# Nanobody variants against a polymerase nucleotidyl transferase domain-containing protein

Target sequence: MKVDLTSLMAELKEGLQTLYGDRLKGLYLFGSYARHEADEESDVDVLVVLDRVDNYSQEIDRTGQMVSVLSLEHGVTISRVFATEQRWLEDQTMFFLNVREEAVPV

Starting nanobody, numbered sequentially along the chain: EVQLVESGGGLVQPGGSLTLSCAASGSTDGIAFMAWYRQAPGKKRELVAGITRGGGTEYMDSVKGRFTISRDNAKNSVYLQMNSLRAEDTAVYYCAALVLTPRARGYWGQGTLVTVSS

Folding the sequences together gives this model.
Amino acid sequence: MKVDLTSLMAELKEGLQTLYGDRLKGLYLFGSYARHEADEESDVDVLVVLDRVDNYSQEIDRTGQMVSVLSLEHGVTISRVFATEQRWLEDQTMFFLNVREEAVPV
Amino acid sequence: EVQLVESGGGLVQPGGSLTLSCAASGSTDGIAFMAWYRQAPGKKRELVAGITRGGGTEYMDSVKGRFTISRDNAKNSVYLQMNSLRAEDTAVYYCAALVLTPRARGYWGQGTLVTVSS
């Protein structure tokens, strides 16, 4: 079954906007879905850019129920990564270099 | 559909206290998260405090120790106890709720004005 990526991203953005408000600085799709290379087992990879990330596991916990429900409803695994706006713009690790090459704004 | 109604706003002196209330009605069983936001004139709307169904809370730094969010599941209501109020707390305060099923959707109240002035 083909995932409705447009609907999934709209719901995800609405939920994150409600959970974070003005703390949400960006939301990006990356990985195989952004590269148009996804198959039936591919995760939907999203980068959530926040004003700050003091405790990474708290952000995982805060978004956990939403991500679980959306993953079930759409039949995919959603993989989320959190970063500050500064890290998103400036971090020179291979992860961020690769994500900046392919990321699509949501 | 969820409807949210705020109350409790008003004029208060610096150092004073107010309690804001938000009553939810409609399809309230699906509410996963409730929060208070505020918006001062010329400023962006900002998250003040939030509470999950499981009772986990979060606060913006400037209100930690002064504001307390709580939830009464029997009344489908969320409260914001605001103590030690300062002039910079002056804003319209909005209640928000996130419902996840059948679709993820945010609902907002109309807002209640809090003015902190001597």
């Amino acid at each position: 079954m083909k995932v409705d990526l447009t609907s999934l991203m709209a719901e995800l953005k609405e939920g994150l906007q409600t959970l974070y408000g003005d703390r949400l600085k960006g939301l990006y799709l990356f990985g195989s879905y952004a590269r148009h290379e996804a198959d039936e087992e591919s995760d939907v990879d999203v980068l959530v850019v926040l004003d700050r990330v003091d405790n990474y596991s708290q952000e995982i916990d805060r978004t956990g129920q939403m991500v679980s429900v959306l993953s079930l409803e759409h039949g995919v695994t959603i993989s989320r990564v959190f970063a500050t706006e500064q890290r998103w713009l400036e971090d020179q690790t291979m992860f961020f270099l690769n994500v900046r090459e392919e990321a699509v704004p949501v | 559909e969820v409807q949210l109604v705020e109350s409790g706003g008003g004029l208060v002196q610096p150092g004073g206290s107010l309690t804001l209330s938000c009553a939810a009605s409609g399809s309230t069983d699906g509410i996963a998260f409730m929060a208070w936001y505020r918006q001062a004139p010329g400023k962006k709307r900002e998250l003040v405090a939030g509470i999950t169904r499981g009772g986990g809370t979060e606060y913006m730094d400037s209100v930690k120790g002064r504001f307390t969010i709580s939830r009464d599941n029997a009344k489908n209501s969320v409260y914001l106890q605001m103590n030690s109020l300062r002039a910079e707390d002056t804003a319209v305060y909005y209640c928000a709720a996130l419902v996840l099923t059948p679709r993820a959707r945010g609902y907002w109240g109309q807002g209640t004005l809090v003015t902190v002035s001597s």

All structures and outcomes here were predicted by computation, not measured.

## Trial 1: Arg103Glu, Ala104Leu, Gly106Pro

Relative to the starting reference, Arg103Glu, Ala104Leu and Gly106Pro weakened the predicted interaction. In the binder's CDR3 loop, Arg103 and Ala104 had rested against target Glu11, while the backbones of Ala104 and Gly106 hydrogen-bonded to target Glu11 and Glu14, respectively. The variant could not be placed reliably. Glutamate may have repelled this acidic patch, and proline cannot donate a backbone hydrogen bond.

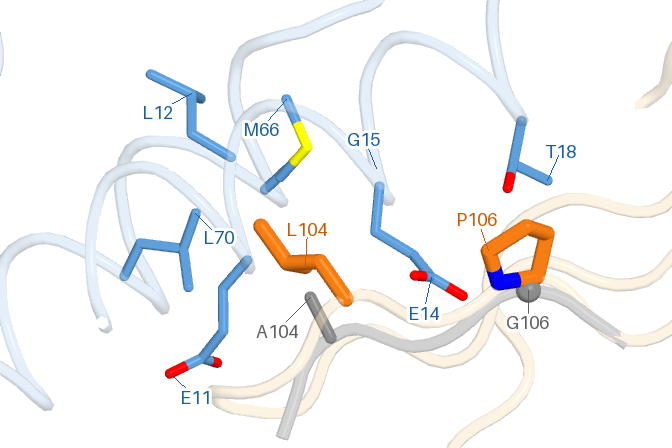
Ala104Leu and Gly106Pro overlaid on the reference pose near target Glu11 and Glu14, with old side chains gray, new ones orange and target residues blue. These views use one predicted model apiece and draw its polar contacts as dashes; some don't hold up in repeat predictions, and the text doesn't count them.

## Trial 2: Phe33His, Arg105Lys

Phe33His with Arg105Lys was flagged as probably tighter than the reference in the prediction. In CDR1, Phe33 had lain against target Thr18 and Leu19, and the smaller histidine kept only Leu19. Lys105, like the arginine, merely grazed target Glu14, while the backbone of framework Leu47 gained a hydrogen bond to target Asp22. These contacts did not clearly explain the gain. The variant became the reference.

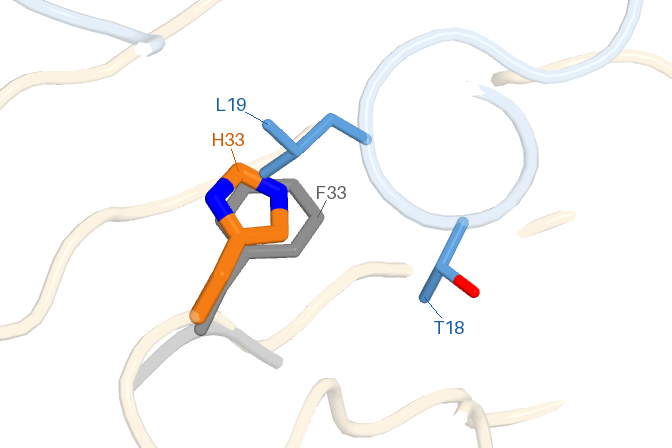
Phe33His beside target Thr18 and Leu19.

## Trial 3: Thr101Arg, Gly106Arg

The Thr101Arg and Gly106Arg variant was compared with the reference, and its predicted binding was far worse. Thr101 had brushed target Val69 and Glu73, and Gly106 had bonded through its backbone to target Glu14. No dependable complex emerged. Although arginine complements glutamate in charge, its bulk may have prevented that close backbone approach.

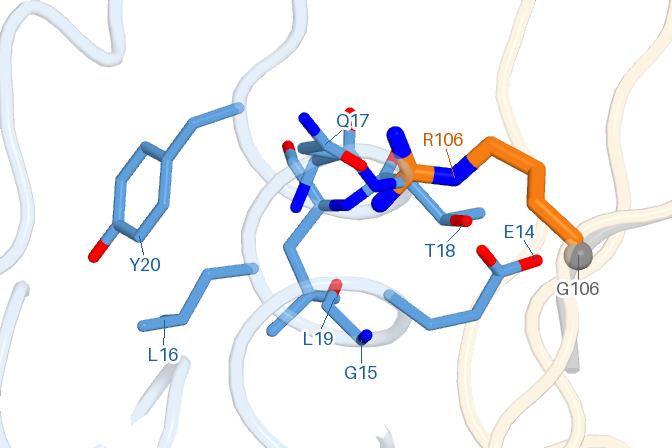
Gly106Arg overlaid on the reference pose near target Glu14 and Thr18.

## Trial 4: Ala32Tyr, Pro102Gly

Relative to the reference, Ala32Tyr and Pro102Gly made the modelled interaction neither stronger nor weaker. Where Ala32 had only skimmed target Gln65, tyrosine settled against target Leu19 and Gln65 and hydrogen-bonded to the backbone of target Arg62. Position 102 remained in light contact with target Glu73.

Elsewhere, gains included a salt bridge from binder Arg103 to target Glu11, but binder Ala104 lost its hold on that glutamate and binder Leu100 left target Val69. Gains and losses plausibly cancelled, and the reference stood.

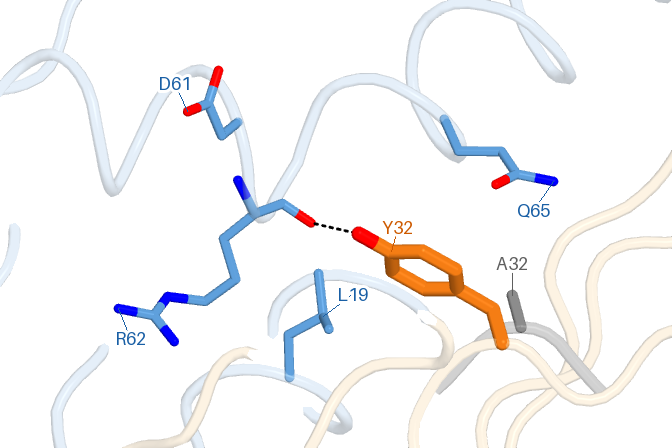
Ala32Tyr beside target Leu19, Arg62 and Gln65.

## Trial 5: Thr57Tyr, Glu58Ser

Thr57Tyr with Glu58Ser came out of the prediction as probably much looser than the reference. In CDR2, Thr57 had no lasting target contact, but Glu58 had formed salt bridges with target Arg23 and Arg62. The variant's placement was uncertain. Losing the negative charge was a likely cause, though the tyrosine may have contributed.

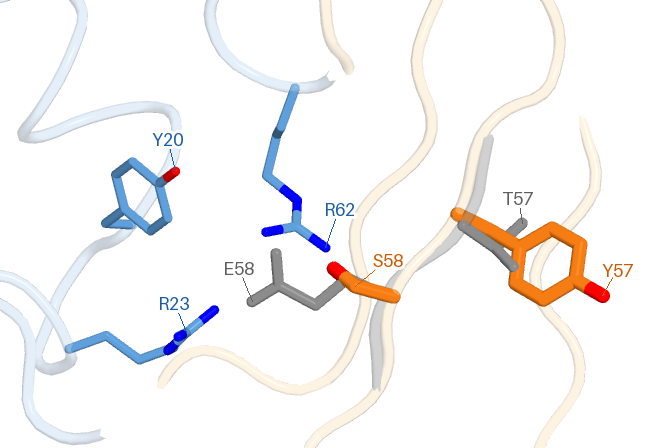
Glu58Ser and Thr57Tyr overlaid on the reference pose near target Arg23 and Arg62.

## Trial 6: His33Phe, Arg53Ser, Thr101His

Set against the reference, the His33Phe, Arg53Ser and Thr101His variant was judged better in predicted binding. Phe33 again covered target Thr18 as well as Leu19. His101 turned threonine's glancing contact into packing against target Val69 and Glu73, with a hydrogen bond to the latter, as suits a ring with polar nitrogens. Ser53, like the arginine, hardly reached target Gln65. No replacement could be credited alone, and all three were carried forward.

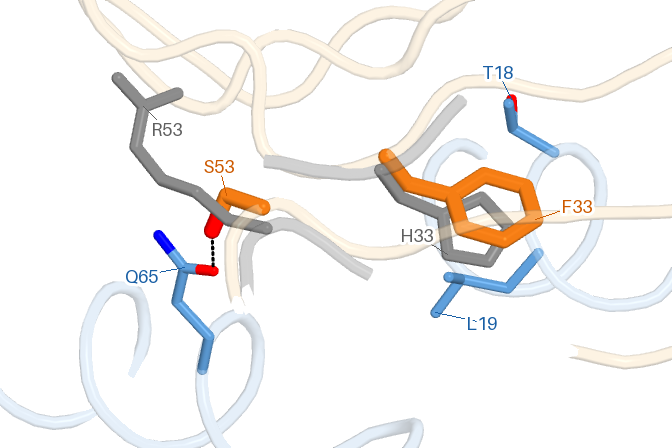
His33Phe and Arg53Ser beside target Thr18, Leu19 and Gln65.

## Trial 7: Pro102Gly, Lys105Arg

Relative to the new reference, Pro102Gly and Lys105Arg made the computed interaction far weaker. Pro102 and Lys105 had only brushed target Glu73 and Glu14, respectively, so their contacts did not explain why the variant lacked a reliable pose.

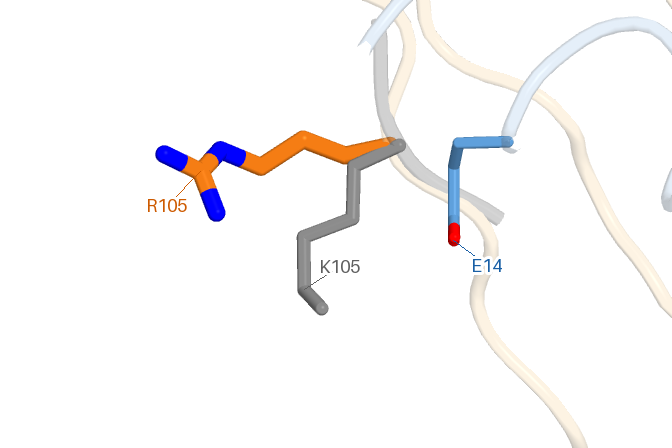
Lys105Arg overlaid on the reference pose near target Glu14.

## Trial 8: Ala32Tyr, His101Thr, Pro102Gly

Ala32Tyr, His101Thr and Pro102Gly were flagged as probably far looser than the reference in the model. The replacements enlarged a side chain near target Gln65, removed the ring lying against target Val69 and Glu73, and freed the adjacent backbone. Losing histidine may have mattered, but no trustworthy structure was available to show it.

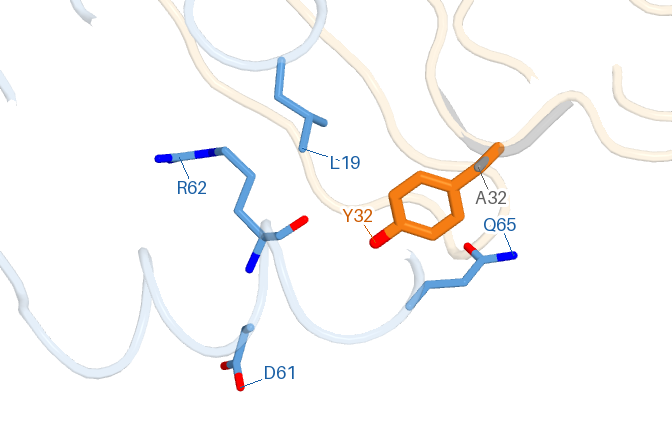
Ala32Tyr overlaid on the reference pose near target Leu19 and Gln65.

## Trial 9: Ala32Tyr, Pro102Gly, Lys105Arg

The Ala32Tyr, Pro102Gly and Lys105Arg variant was weighed against the reference, and its expected binding was far worse. It found no convincing pose despite keeping His101. The original residues had only skimmed target Gln65, Glu73 and Glu14, leaving the cause unclear.

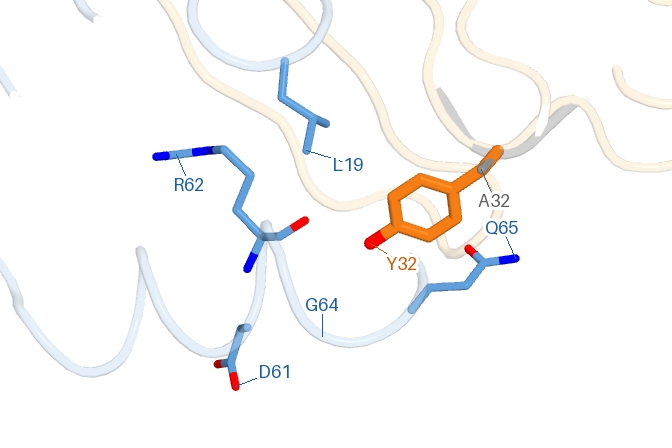
Ala32Tyr overlaid on the reference pose near target Arg62, Gly64 and Gln65.

## Trial 10: Ala32Tyr, Pro102Gly

Relative to the reference, Ala32Tyr and Pro102Gly alone greatly weakened the predicted interaction. The pose became uncertain, which the faint original contacts with target Gln65 and Glu73 did not explain. The same pair had been neutral in trial 4, when the binder carried His33, Arg53 and Thr101, so its effect depended on the surrounding sequence.

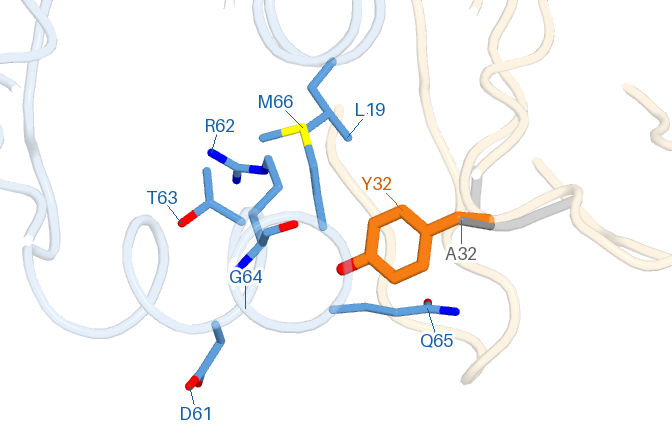
Ala32Tyr overlaid on the reference pose near target Arg62, Gln65 and Met66.

## Trial 11: Glu58Trp, Ala97Asp, Lys105Asn

With Glu58Trp, Ala97Asp and Lys105Asn, modelled binding was probably much looser than the reference's. Tryptophan could not reproduce Glu58's salt bridges to target Arg23 and Arg62. Asp97 put a charge where alanine had grazed target Thr18, and Asn105 removed one near target Glu14. Any of these might have cost the variant a credible pose.

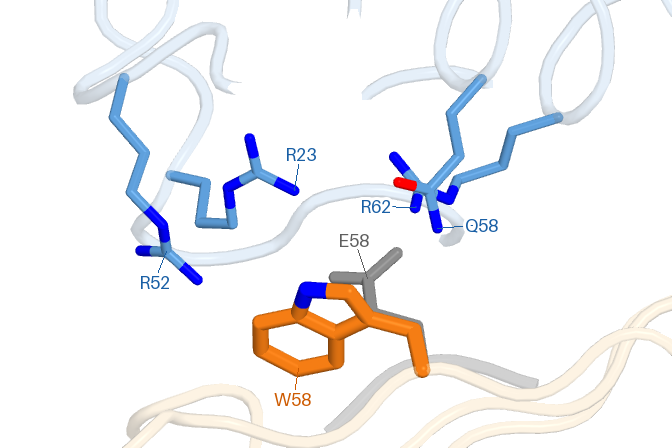
Glu58Trp overlaid on the reference pose near target Arg23 and Arg62.

## Trial 12: Phe33Lys, Ala97Pro

Compared with the reference, the Phe33Lys and Ala97Pro variant was judged far worse in computed binding. It could not be positioned with confidence. Charged lysine was probably a poor substitute for the ring covering target Thr18 and Leu19, and proline may have distorted the base of CDR3 nearby.

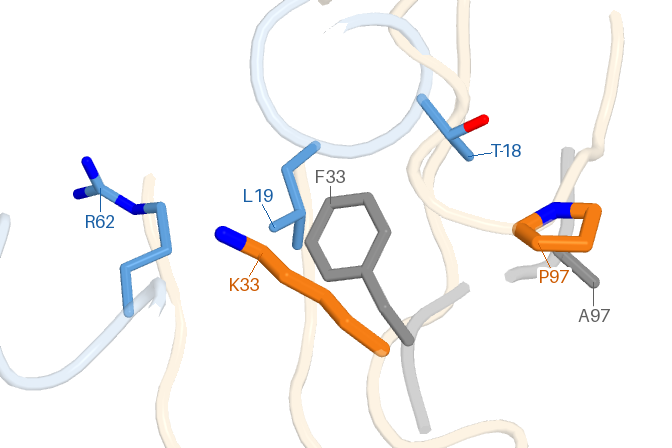
Phe33Lys and Ala97Pro overlaid on the reference pose near target Thr18 and Leu19.

## Trial 13: Ser53Asn, Pro102Leu

Relative to the reference, Ser53Asn and Pro102Leu made the expected interaction much weaker. Ser53 and Pro102 had scarcely met target Gln65 and Glu73, yet no reliable complex remained. Proline may have helped shape CDR3 in this particular sequence, but the contacts offered no answer.

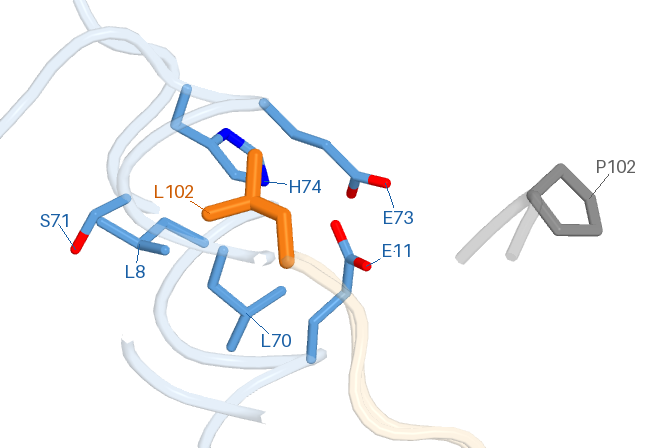
Pro102Leu overlaid on the reference pose near target Leu70 and Glu73.

## Trial 14: Glu58Phe, Arg103Asp, Gly106Ala

The prediction flagged Glu58Phe, Arg103Asp and Gly106Ala as probably far looser than the reference. With the pose unresolved, each was a suspect. Phe58 removed the charge facing target Arg23 and Arg62, Asp103 could repel target Glu11, and Ala106 might crowd the backbone bond to target Glu14.

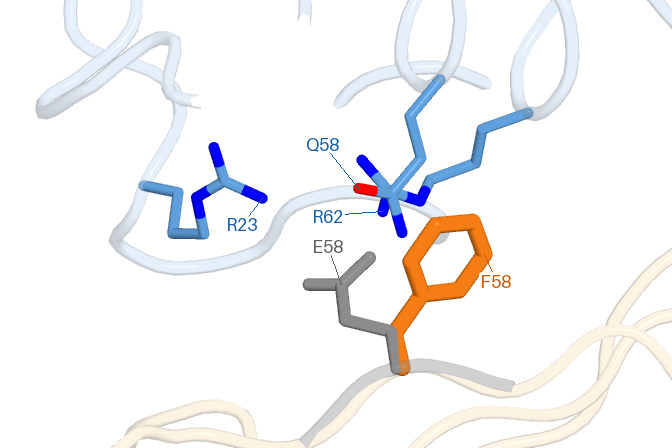
Glu58Phe overlaid on the reference pose near target Arg23 and Arg62.

## Trial 15: Ser53Gly, Glu58Ile, Arg103Val

The Ser53Gly, Glu58Ile and Arg103Val variant was compared with the reference, and its predicted binding was worse. The nanobody adopted a different pose. Position 58 exchanged salt bridges with target Arg23 and Arg62 for packing against target Leu97 and Glu101. Position 53 moved from target Gln65 to the fringe of target Arg35 and Glu37, and Val103 had no steady partner. The lost charges may have helped specify the original site.

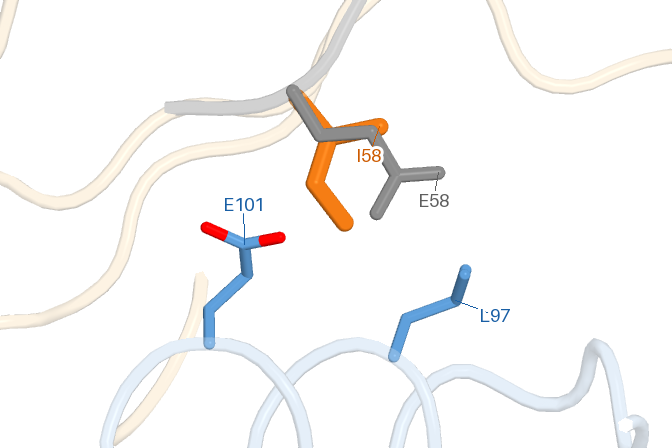
Glu58Ile near target Leu97 and Glu101, with the reference binder laid onto the variant's pose.

## Trial 16: Asp29Phe, Ala32Tyr, Pro102Gly

Relative to the reference, Asp29Phe, Ala32Tyr and Pro102Gly strengthened the predicted interaction, and all were carried forward. Tyr32 leaned on target Gln65, which alanine had only grazed, and Gly102 lightly met target Val69 and Glu73. Binder Ala104 gained hydrophobic contact with target Met66 and Leu70, and binder Lys105 formed a salt bridge with target Glu14. In exchange, binder Leu100 and Arg103 lost their packing against target Val69 and Glu11, and binder His101 lost its hydrogen bond.

Only Asp29Phe separated this variant from trial 10, so it made the difference in this setting. Yet neither residue at position 29 steadily touched the target. The effect was presumably indirect, perhaps through the shape of CDR1.

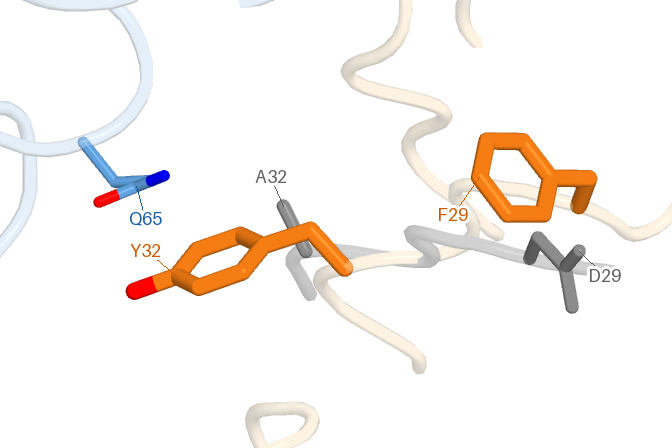
Ala32Tyr and Asp29Phe shown with target Gln65.

## Trial 17: Phe33His, Ala97Lys, Leu98Val

With Phe33His, Ala97Lys and Leu98Val, computed binding was probably far looser than the new reference's. No dependable pose emerged. Leu98 had nestled against target Gly15, Thr18 and Leu19, which the shorter valine might not reach, and Lys97 added bulk and charge nearby. His33 had been tolerated in trial 2, making the other replacements likelier causes.

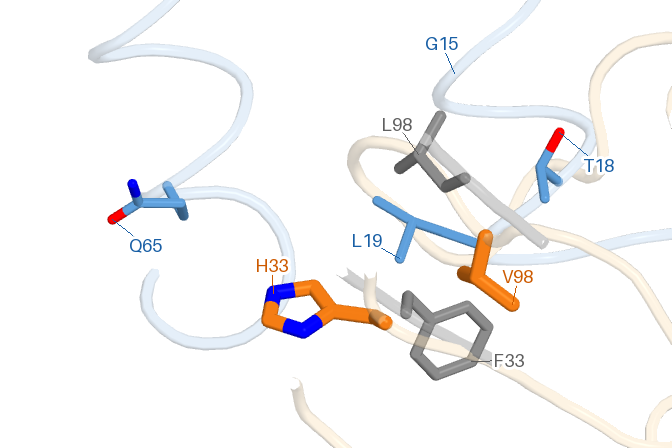
Phe33His and Leu98Val overlaid on the reference pose near target Gly15, Thr18 and Leu19.

## Trial 18: Tyr32Leu, Arg103Trp

Set against the reference, the Tyr32Leu and Arg103Trp variant was judged far worse in modelled binding. Leucine removed the ring resting on target Gln65, while tryptophan may have been too bulky where flexible arginine had skirted target Glu11, Val69 and Leu70. The placement was too uncertain to confirm either explanation.

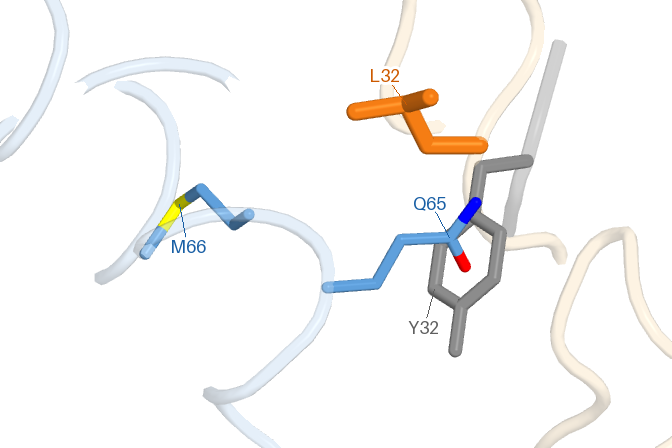
Tyr32Leu beside target Gln65 and Met66.

## Trial 19: Ala97Ser, Leu100Ile, Gly106Tyr

Relative to the reference, Ala97Ser, Leu100Ile and Gly106Tyr made the predicted interaction far weaker. The complex could not be modelled reliably. Tyrosine may have obstructed the backbone bond to target Glu14, and isoleucine's earlier branch may have spoiled leucine's fit against target Gln65 and Met66. Serine also added polarity near target Thr18.

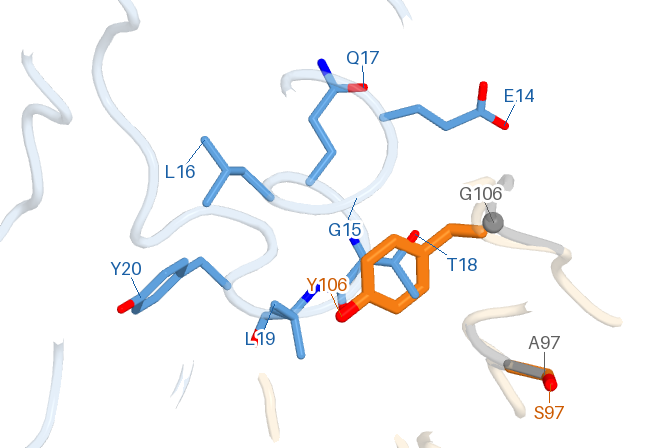
Gly106Tyr and Ala97Ser overlaid on the reference pose near target Glu14 and Thr18.

## The best-ranked design

The trial 16 variant ranked highest, carrying Asp29Phe, Ala32Tyr, Arg53Ser, Thr101His, Pro102Gly and Arg105Lys. Its predicted binding was far better than the starting design's, with moderate confidence in the modelled interface.

Final sequence: EVQLVESGGGLVQPGGSLTLSCAASGSTFGIYFMAWYRQAPGKKRELVAGITSGGGTEYMDSVKGRFTISRDNAKNSVYLQMNSLRAEDTAVYYCAALVLHGRAKGYWGQGTLVTVSS

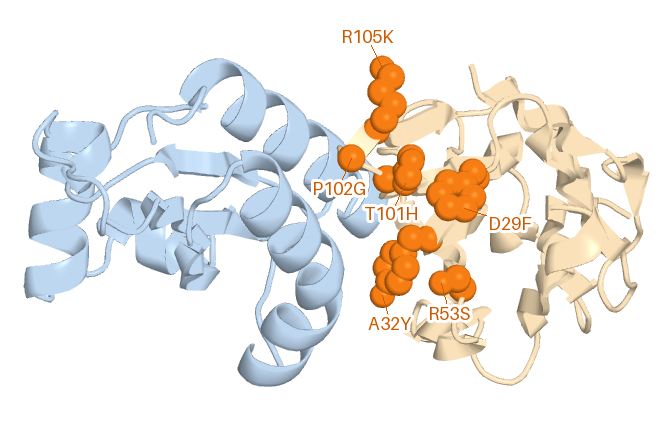
The final complex, with the target pale blue, the binder pale orange and side chains that differ from the start as orange spheres.

## What this target wants from a binder

The predictions favored hydrophobic cover on the target's helices: a ring at binder position 33 and leucine at 98 over target Thr18 and Leu19, Leu100 against target Gln65 and Met66, and a small Ala104 beside target Met66 and Leu70. Framework Tyr37 added hydrogen bonds to the target backbone at Thr18 and Gly21.

Around that core, they favored complementary charges, with binder Glu58 facing target Arg62 and binder Lys105 facing target Glu14, while the backbones of binder Ala104 and Gly106 bonded to target Glu11 and Glu14. Binder Tyr32 and Gly102 improved the ranking only when accompanied by Phe29.

The predictions disfavored removing the binder's charge at 58, replacing Ala97 or Gly106, and putting an acid at 103. Those replacements always came with others, so they are cautions drawn from recurring patterns and were never tested alone.